The starting design was a 64-residue minibinder that laid two helices and their connecting loop against the strands and loops of its target, a LytTR family transcriptional regulator DNA-binding domain-containing protein from Brevibacillus. All structures and outcomes here were computed, and none came from an assay.

Target sequence, possibly one domain of the protein: MSETIKITGIRVENGKVIEYRDFLFNDIYFVTSFRPPNSSTRILIFHTRYGEFQQVNTLDGIKNAWRDYGFLSLDTVNVVNVQAIVRIEEHMDQILAFFPDGTSTTISRKKYRKLKKTLGQITGDSK

Starting binder: MEEEYQEIMREIKKLTGEMDSTDYYKILELLGQFEEYAKEGKPKEAEEKFEKALEVFEKIEKSQ

In silico complex, binder last:
């Protein structure tokens, strides 16, 4: 395991780039993306223990590359550090994975059905 | 293409606290266009976009 692997993110607040931070895979809870207006570039949003950080990359680009570090796509909108999930809530219209800071992201019904046993083992919520 | 991204990230790091988000998102737009042209095998067009992204940094530094 390389201790020199760095994941770099940029914090943008109040119309300014205010922080540049390197962090480890275990600092990241989940990743989403957005596309700025008039851009073909997607911006990744890293949801981390330090807050939200941005990077130029794609969810497809990290989906396979980060699998060995415990990251899975649980919905088309995310790539999730599954070991960081603390709770899963099933609602009528969505399924949500929650993280230590109270943030959440979705799990598709299709993925949840395929992974329910695995996710139950990780969260300890197997019934 | 990794080298180009690392150069951009180093410039952003140098200007952290001094760069507004408008310039930041313009740089990201140009990098996206750079990546698309590079994937299409259009190296002259890709280089032009990368150079325009670097010009945004020069503009910021001159206005300081």
């Amino acid at each position: 395991m390389s201790e020199t692997i760095k994941i770099t993110g940029i914090r943008v607040e109040n119309g300014k780039v205010i922080e540049y931070r390197d962090f480890l895979f275990n600092d990241i809870y989940f990743v989403t993306s957005f596309r700025p207006p008039n851009s073909s570039t997607r911006i990744l949003i890293f949801h981390t223990r330090y807050g939200e950080f941005q990077q130029v990359n794609t969810l497809d680009g990290i989906k396979n590359a980060w699998r060995d570090y415990g990251f899975l796509s649980l919905d088309t909108v995310n790539v999730v550090n599954v070991q960081a999930i603390v709770r899963i809530e099933e609602h009528m219209d969505q399924i949500l994975a929650f993280f230590p800071d109270g943030t959440s992201t979705t799990i598709s019904r299709k993925k949840y059905r395929k992974l329910k046993k695995t996710l139950g083992q990780i969260t300890g919520d197997s019934k | 293409m990794e080298e180009e991204y690392q150069e951009i990230m180093r410039e952003i790091k140098k200007l952290t606290g001094e760069m507004d988000s408008t310039d930041y998102y313009k740089i990201l737009e140009l990098l996206g266009q750079f990546e698309e042209y590079a994937k299409e095998g259009k190296p002259k067009e890709a280089e032009e976009k990368f150079e325009k992204a670097l010009e945004v940094f020069e503009k910021i530094e001159k206005s300081q």

On binder helix 1, Y5 touched target V56, while M9, I12 and K13 covered target T8, I10 and Y20. The binder's loop paired its backbone with target V17. On helix 2, Y24, Y25 and L28 met mostly hydrophobic surface, and E29 reached target S39. Below, residues are the binder's unless marked as the target's, and the incumbent is the best design so far.

Step 1, K to V at position 13 with M to W at position 19, probably impaired binding, going by the prediction. K13 had rested on target Y20 and M19 on target V17. The variant could not be placed reliably, and neither edit could be singled out.

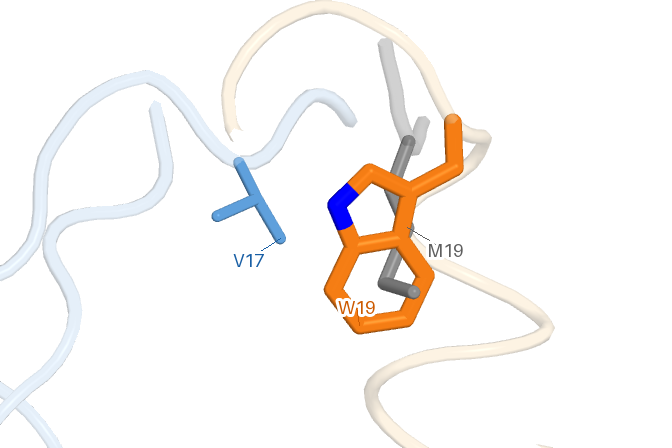
M to W at position 19 beside target V17, with the old side chain gray, the new one orange and target residues blue. Throughout, dashed lines are the polar contacts of just the one model drawn; the description keeps to bonds found in a majority of the models.

When K to G at position 13 was introduced in step 2, the modelled complex was weaker. No dependable pose emerged. Glycine leaves nothing to lie against target Y20 and tends to loosen helices, and either could have mattered.

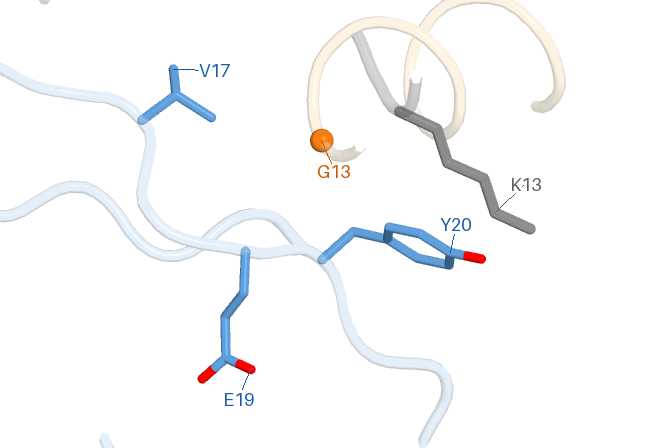
K to G at position 13, near target V17, E19 and Y20.

Bearing I to V at position 12, M to F at 19, Y to D at 24 and Q to F at 33, the step 3 binder was predicted to bind less strongly. Its placement was uncertain. One suspect among the four was the aspartate, which put a charge where Y24 had covered target I10, V12 and V17.

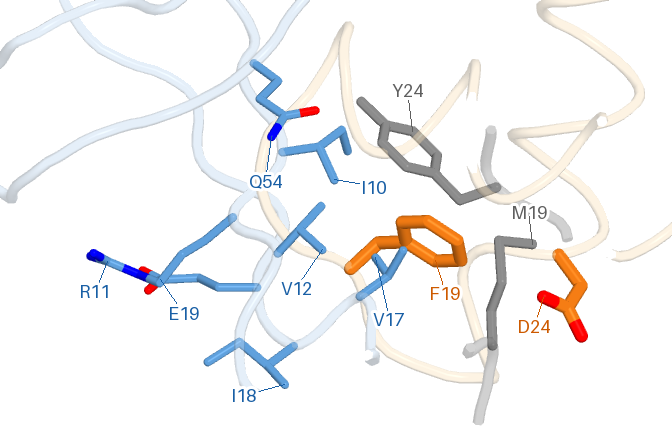
Y to D at position 24 and M to F at 19, laid onto the earlier pose near target I10, V12, V17 and Q54.

In step 4, predicted affinity for I to N at position 12 went down. I12 had packed against target I10, and the variant found no convincing pose. A polar amide was presumably a poor partner for that aliphatic side chain.

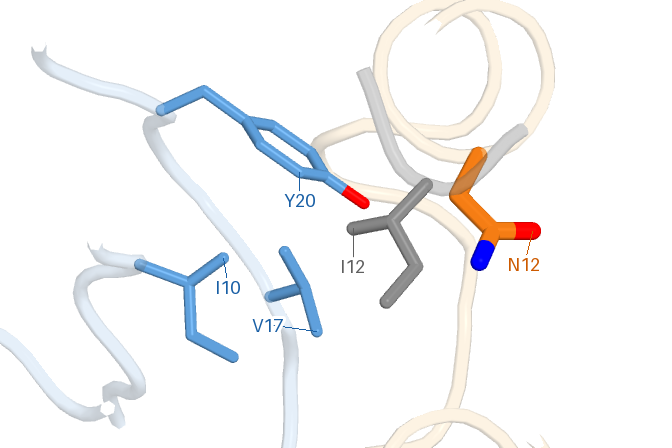
I to N at position 12, near target I10, V17 and Y20.

Step 5 introduced K to D at position 13 and Y to I at position 24, and the result was a decline in predicted binding. The geometry was unresolved. Aspartate reversed the charge beside target Y20, and isoleucine could not offer Y24's ring or its hydrogen bond to target Q54, so either may have hurt.

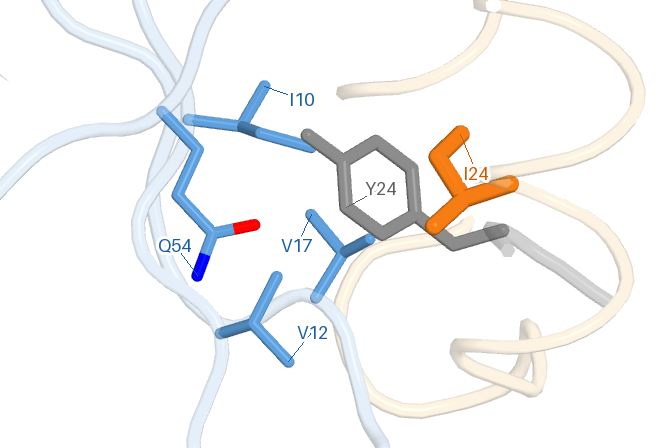
Y to I at position 24, near target I10, V12, V17 and Q54.

Step 6, K to L at position 13, was predicted to impair binding. It too lacked a reliable pose, suggesting that hydrophobic bulk beside target Y20 could not replace lysine's reach or charge.

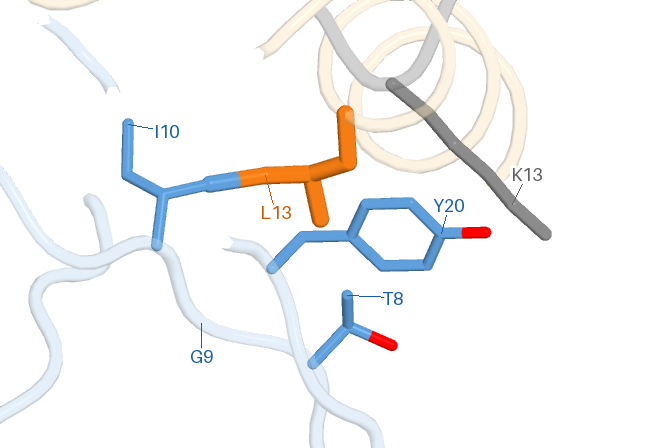
K to L at position 13, near target T8, I10 and Y20.

When step 7 brought in M to I at position 19 and Y to W at position 25, the computed complex was weaker. Y25 had lain against target F34 and P36 and hydrogen-bonded to target Q54. The larger ring, or the branched residue beside target V17, may have fitted badly, but there was no trustworthy pose to check.

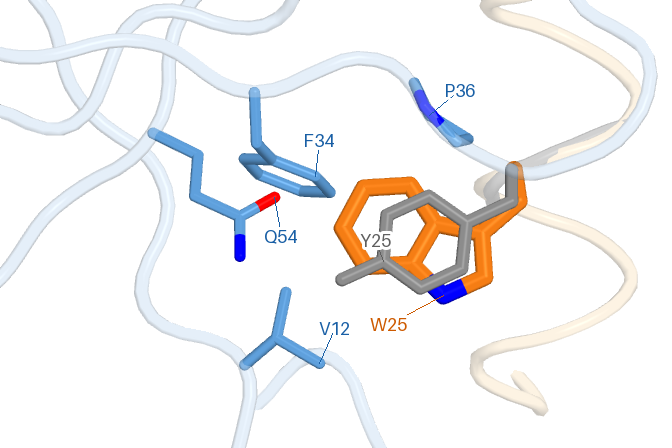
Y to W at position 25, laid onto the earlier pose near target F34, P36 and Q54.

Bearing E to D at position 29, the step 8 binder was predicted to bind more strongly. Glutamate had simply leaned on target S39. Aspartate kept that contact and added hydrogen bonds to target S40 and T41, so the shorter side chain apparently put its carboxylate where this loop could engage it. Y25 also gained packing with target Q54, while Y5 eased off target V56. This variant replaced the starting design as the incumbent.

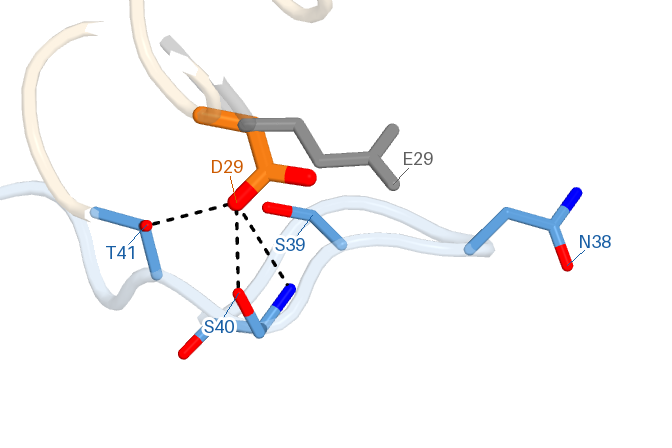
E to D at position 29, beside target N38, S39, S40 and T41.

Step 9 combined I to T at position 12, E to D at 18, Y to L at 25 and E to R at 35, and predicted affinity fell sharply. No clear pose remained. E18 and E35 had only grazed the target, so I12 and Y25, with their hydrophobic contacts, seemed the likelier losses.

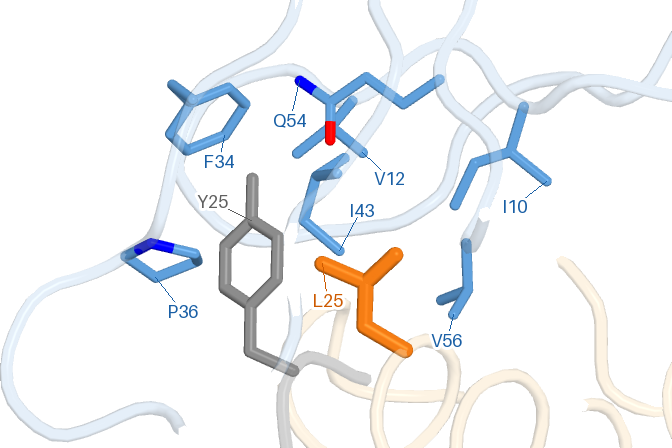
Y to L at position 25, near target F34, P36, I43 and Q54.

Introducing K to M at position 13 and E to D at position 18 in step 10 gave a steep decline in modelled binding. The binder could not be placed with confidence. Methionine resembles an uncharged lysine, hinting that the charge near target Y20 mattered, though the edit at 18 was shared with step 9 and could not be cleared.

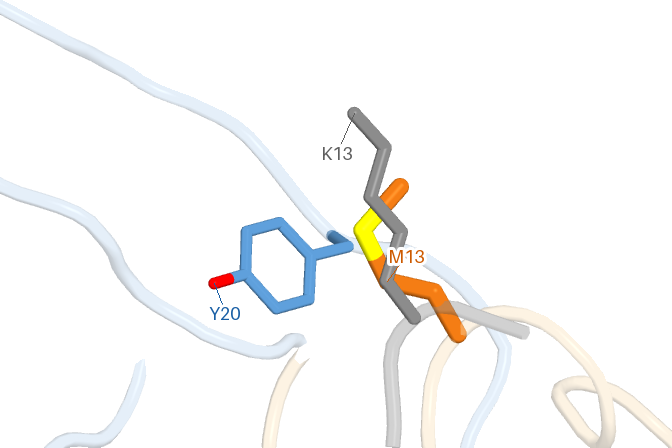
K to M at position 13, beside target Y20.

Step 11, E to L at position 35, probably impaired binding in the model. Both side chains only brushed target V56, and Y5 regained its packing there. The contacts did not explain the decline.

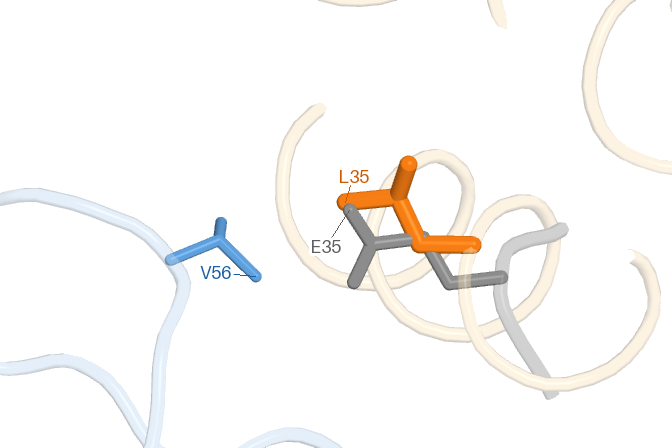
E to L at position 35, near target V56.

When Y to K at position 5 and T to V at position 16 were introduced in step 12, the predicted complex was tighter. Where Y5 had skimmed the surface, K5 packed against target V56 and hydrogen-bonded to its backbone. V16 kept threonine's contacts with target I18 and E19, with a methyl replacing the hydroxyl, and L31 settled onto target V56. Either edit could have helped, and both entered the incumbent.

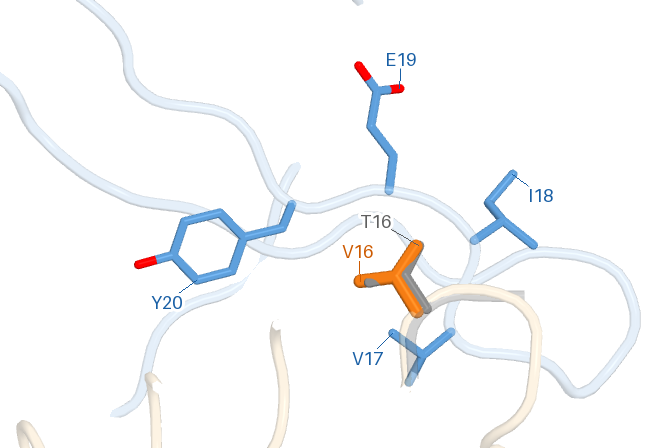
T to V at position 16, near target V17, I18, E19 and Y20.

Bearing S to Y at position 21 and Y to F at position 24, the step 13 binder had about the same predicted strength. F24 still covered target I10, V12 and V17 without the bond to target Q54, and Y21 kept the backbone pairing with target G15 but lost serine's extra bond. Q33 gained a hydrogen bond to target S40, while Y25 lost contact with target I43. The original hydroxyls looked dispensable, but the incumbent stayed.

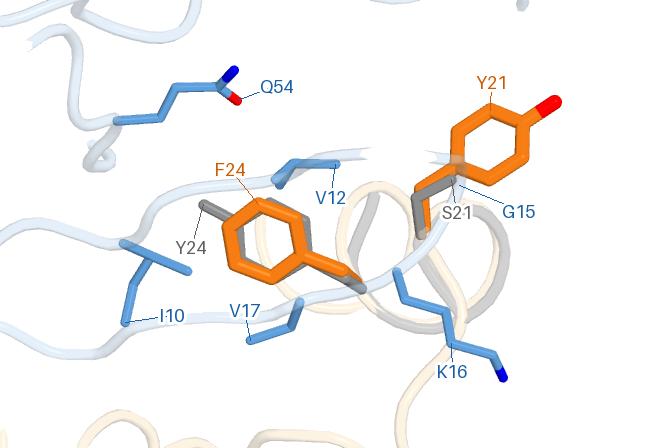
Y to F at position 24 and S to Y at 21, near target I10, V12, G15, V17 and Q54.

In step 14, predicted affinity for S to H at position 21 went down. Histidine kept the hydrogen bonds to target G15 and added packing against target V12, so the contacts offered no reason for the drop.

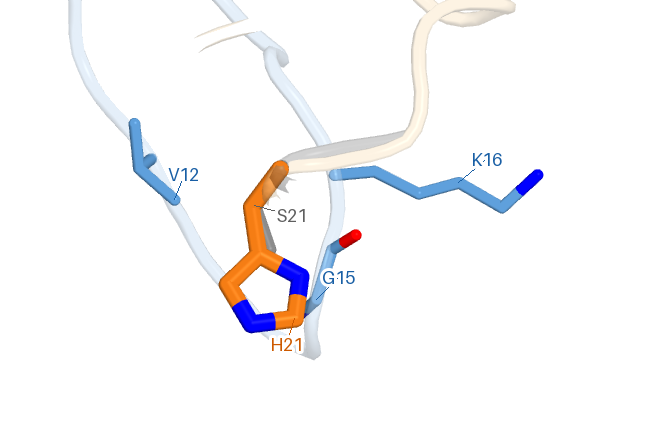
S to H at position 21, near target V12, G15 and K16.

Step 15 introduced L to D at position 31, and computed binding declined. Leucine had packed against target V56, which aspartate hardly reached. The hydrogen bonds from K5 to target V56 and from Y24 to target Q54 also went. A short, charged side chain probably suited this hydrophobic spot poorly.

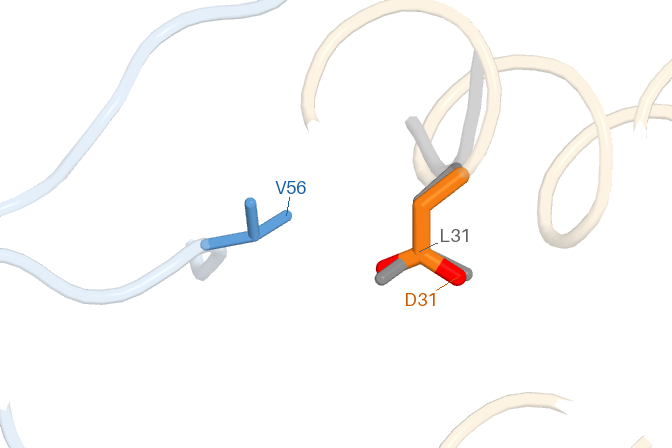
L to D at position 31, beside target V56.

Step 16, Y to F at position 24 with L to M at position 28, was predicted to improve binding. F24 again kept the ring's hydrophobic contacts, while M28 touched target I43 without leucine's contact to target V56. K5 gained a hydrogen bond to target Q55, and S21 and D29 lost some bonding to target G15 and T41, respectively. Since F24 had appeared in a neutral pair, flexible methionine may have helped, but it was never tested alone. Both edits joined the incumbent.

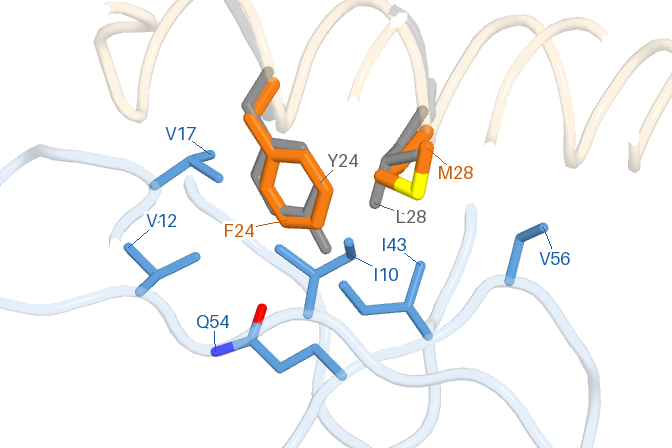
Y to F at position 24 and L to M at 28, near target I10, V12, V17, I43 and V56.

When step 17 introduced E to Y at position 7, I to A at 8, S to A at 21 and E to L at 35, the modelled complex was tighter. Positions 7 and 8 made no steady target contact before or after, and A21 kept the backbone bond to target G15. L35 now packed against target V56, although the same edit alone had been unfavorable in step 11. K13 gained packing and a hydrogen bond with target T8 and a salt bridge to target D22, while M9 left target I10 and Y20 and K5 lost its bond to target Q55. Helix 1 may have resettled, but no edit could take sole credit. All four passed into the incumbent.

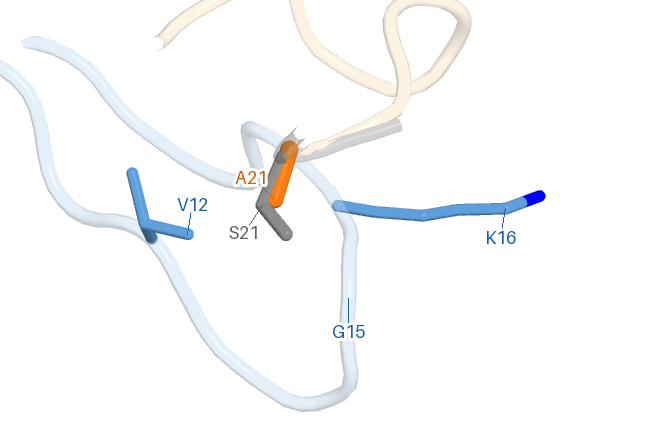
S to A at position 21, near target V12, G15 and K16.

Bearing D to A at position 29 and L to M at position 31, the step 18 binder was expected to bind far less strongly. It had no credible pose. Alanine could not make D29's side-chain bonds to target S40 and T41, the likeliest cause, though changing L31 against target V56 may have contributed.

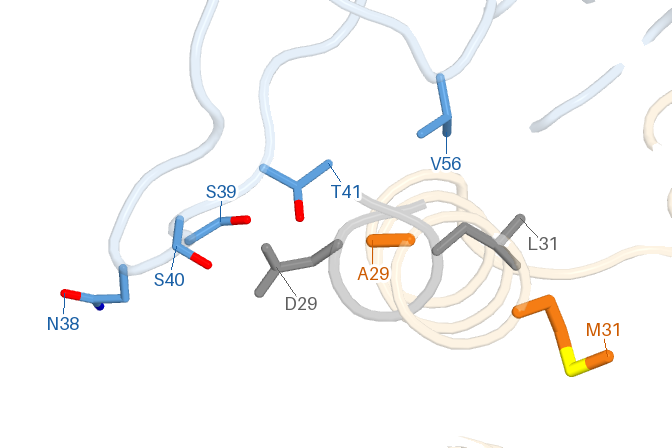
D to A at position 29 and L to M at 31, near target S39, S40, T41 and V56.

In step 19, predicted affinity for K to V at position 5 with F to K at position 24 dropped steeply. The placement was again unreliable. Valine could not supply K5's hydrogen bond to target V56, and lysine would have put a charge against target I10, V12 and V17, both plausible costs.

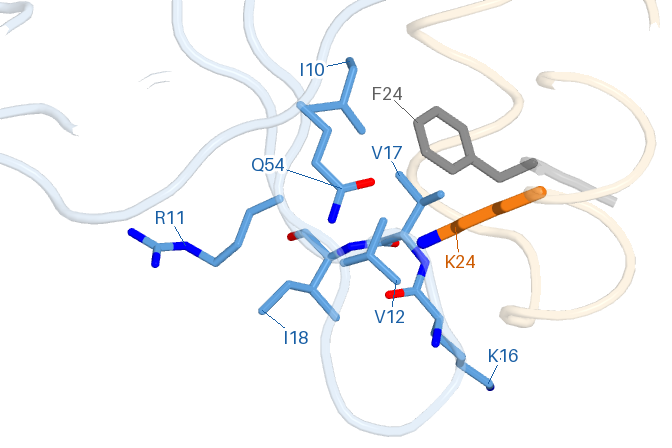
F to K at position 24, laid onto the earlier pose near target I10, V12 and V17.

The best design overall came from step 17, with a confidently modelled interface and far better predicted binding than the start. It carried K5, Y7, A8, V16, A21, F24, M28, D29 and L35.

Final binder: MEEEKQYAMREIKKLVGEMDATDFYKIMDLLGQFLEYAKEGKPKEAEEKFEKALEVFEKIEKSQ

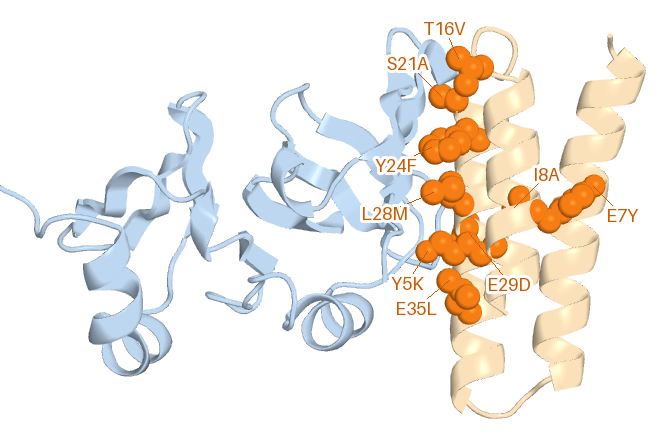
The final complex, with the target pale blue, the binder pale orange and side chains that differ from the start as orange spheres.

For this target, the predictions favored a hydrophobic center: I12 against target I10, an aromatic ring at 24 over target I10, V12 and V17, and Y25 against target F34, P36 and I43 with a hydrogen bond to target Q54. In the final model, M28, L31 and L35 gathered around target V56, with K5 bonding to its backbone, and V16 lay along target I18, E19 and Y20.

The favored polar contacts were specific. Aspartate at 29, the only edit to improve the prediction alone, engaged target S40 and T41. Lysine at 13 reached target T8, Y20 and D22, and every variant replacing it fared worse. Backbone bonds tied G17 and M19 to target V17 and position 21 to target G15, where alanine sufficed and histidine was unfavorable.

The predictions argued against putting small polar or charged residues at 12, 24 or 31, and against giving up K13 or the carboxylate at 29. They also favored keeping M19 and Y25, although the warnings for 19, 24, 25 and 29 all rested on combined edits.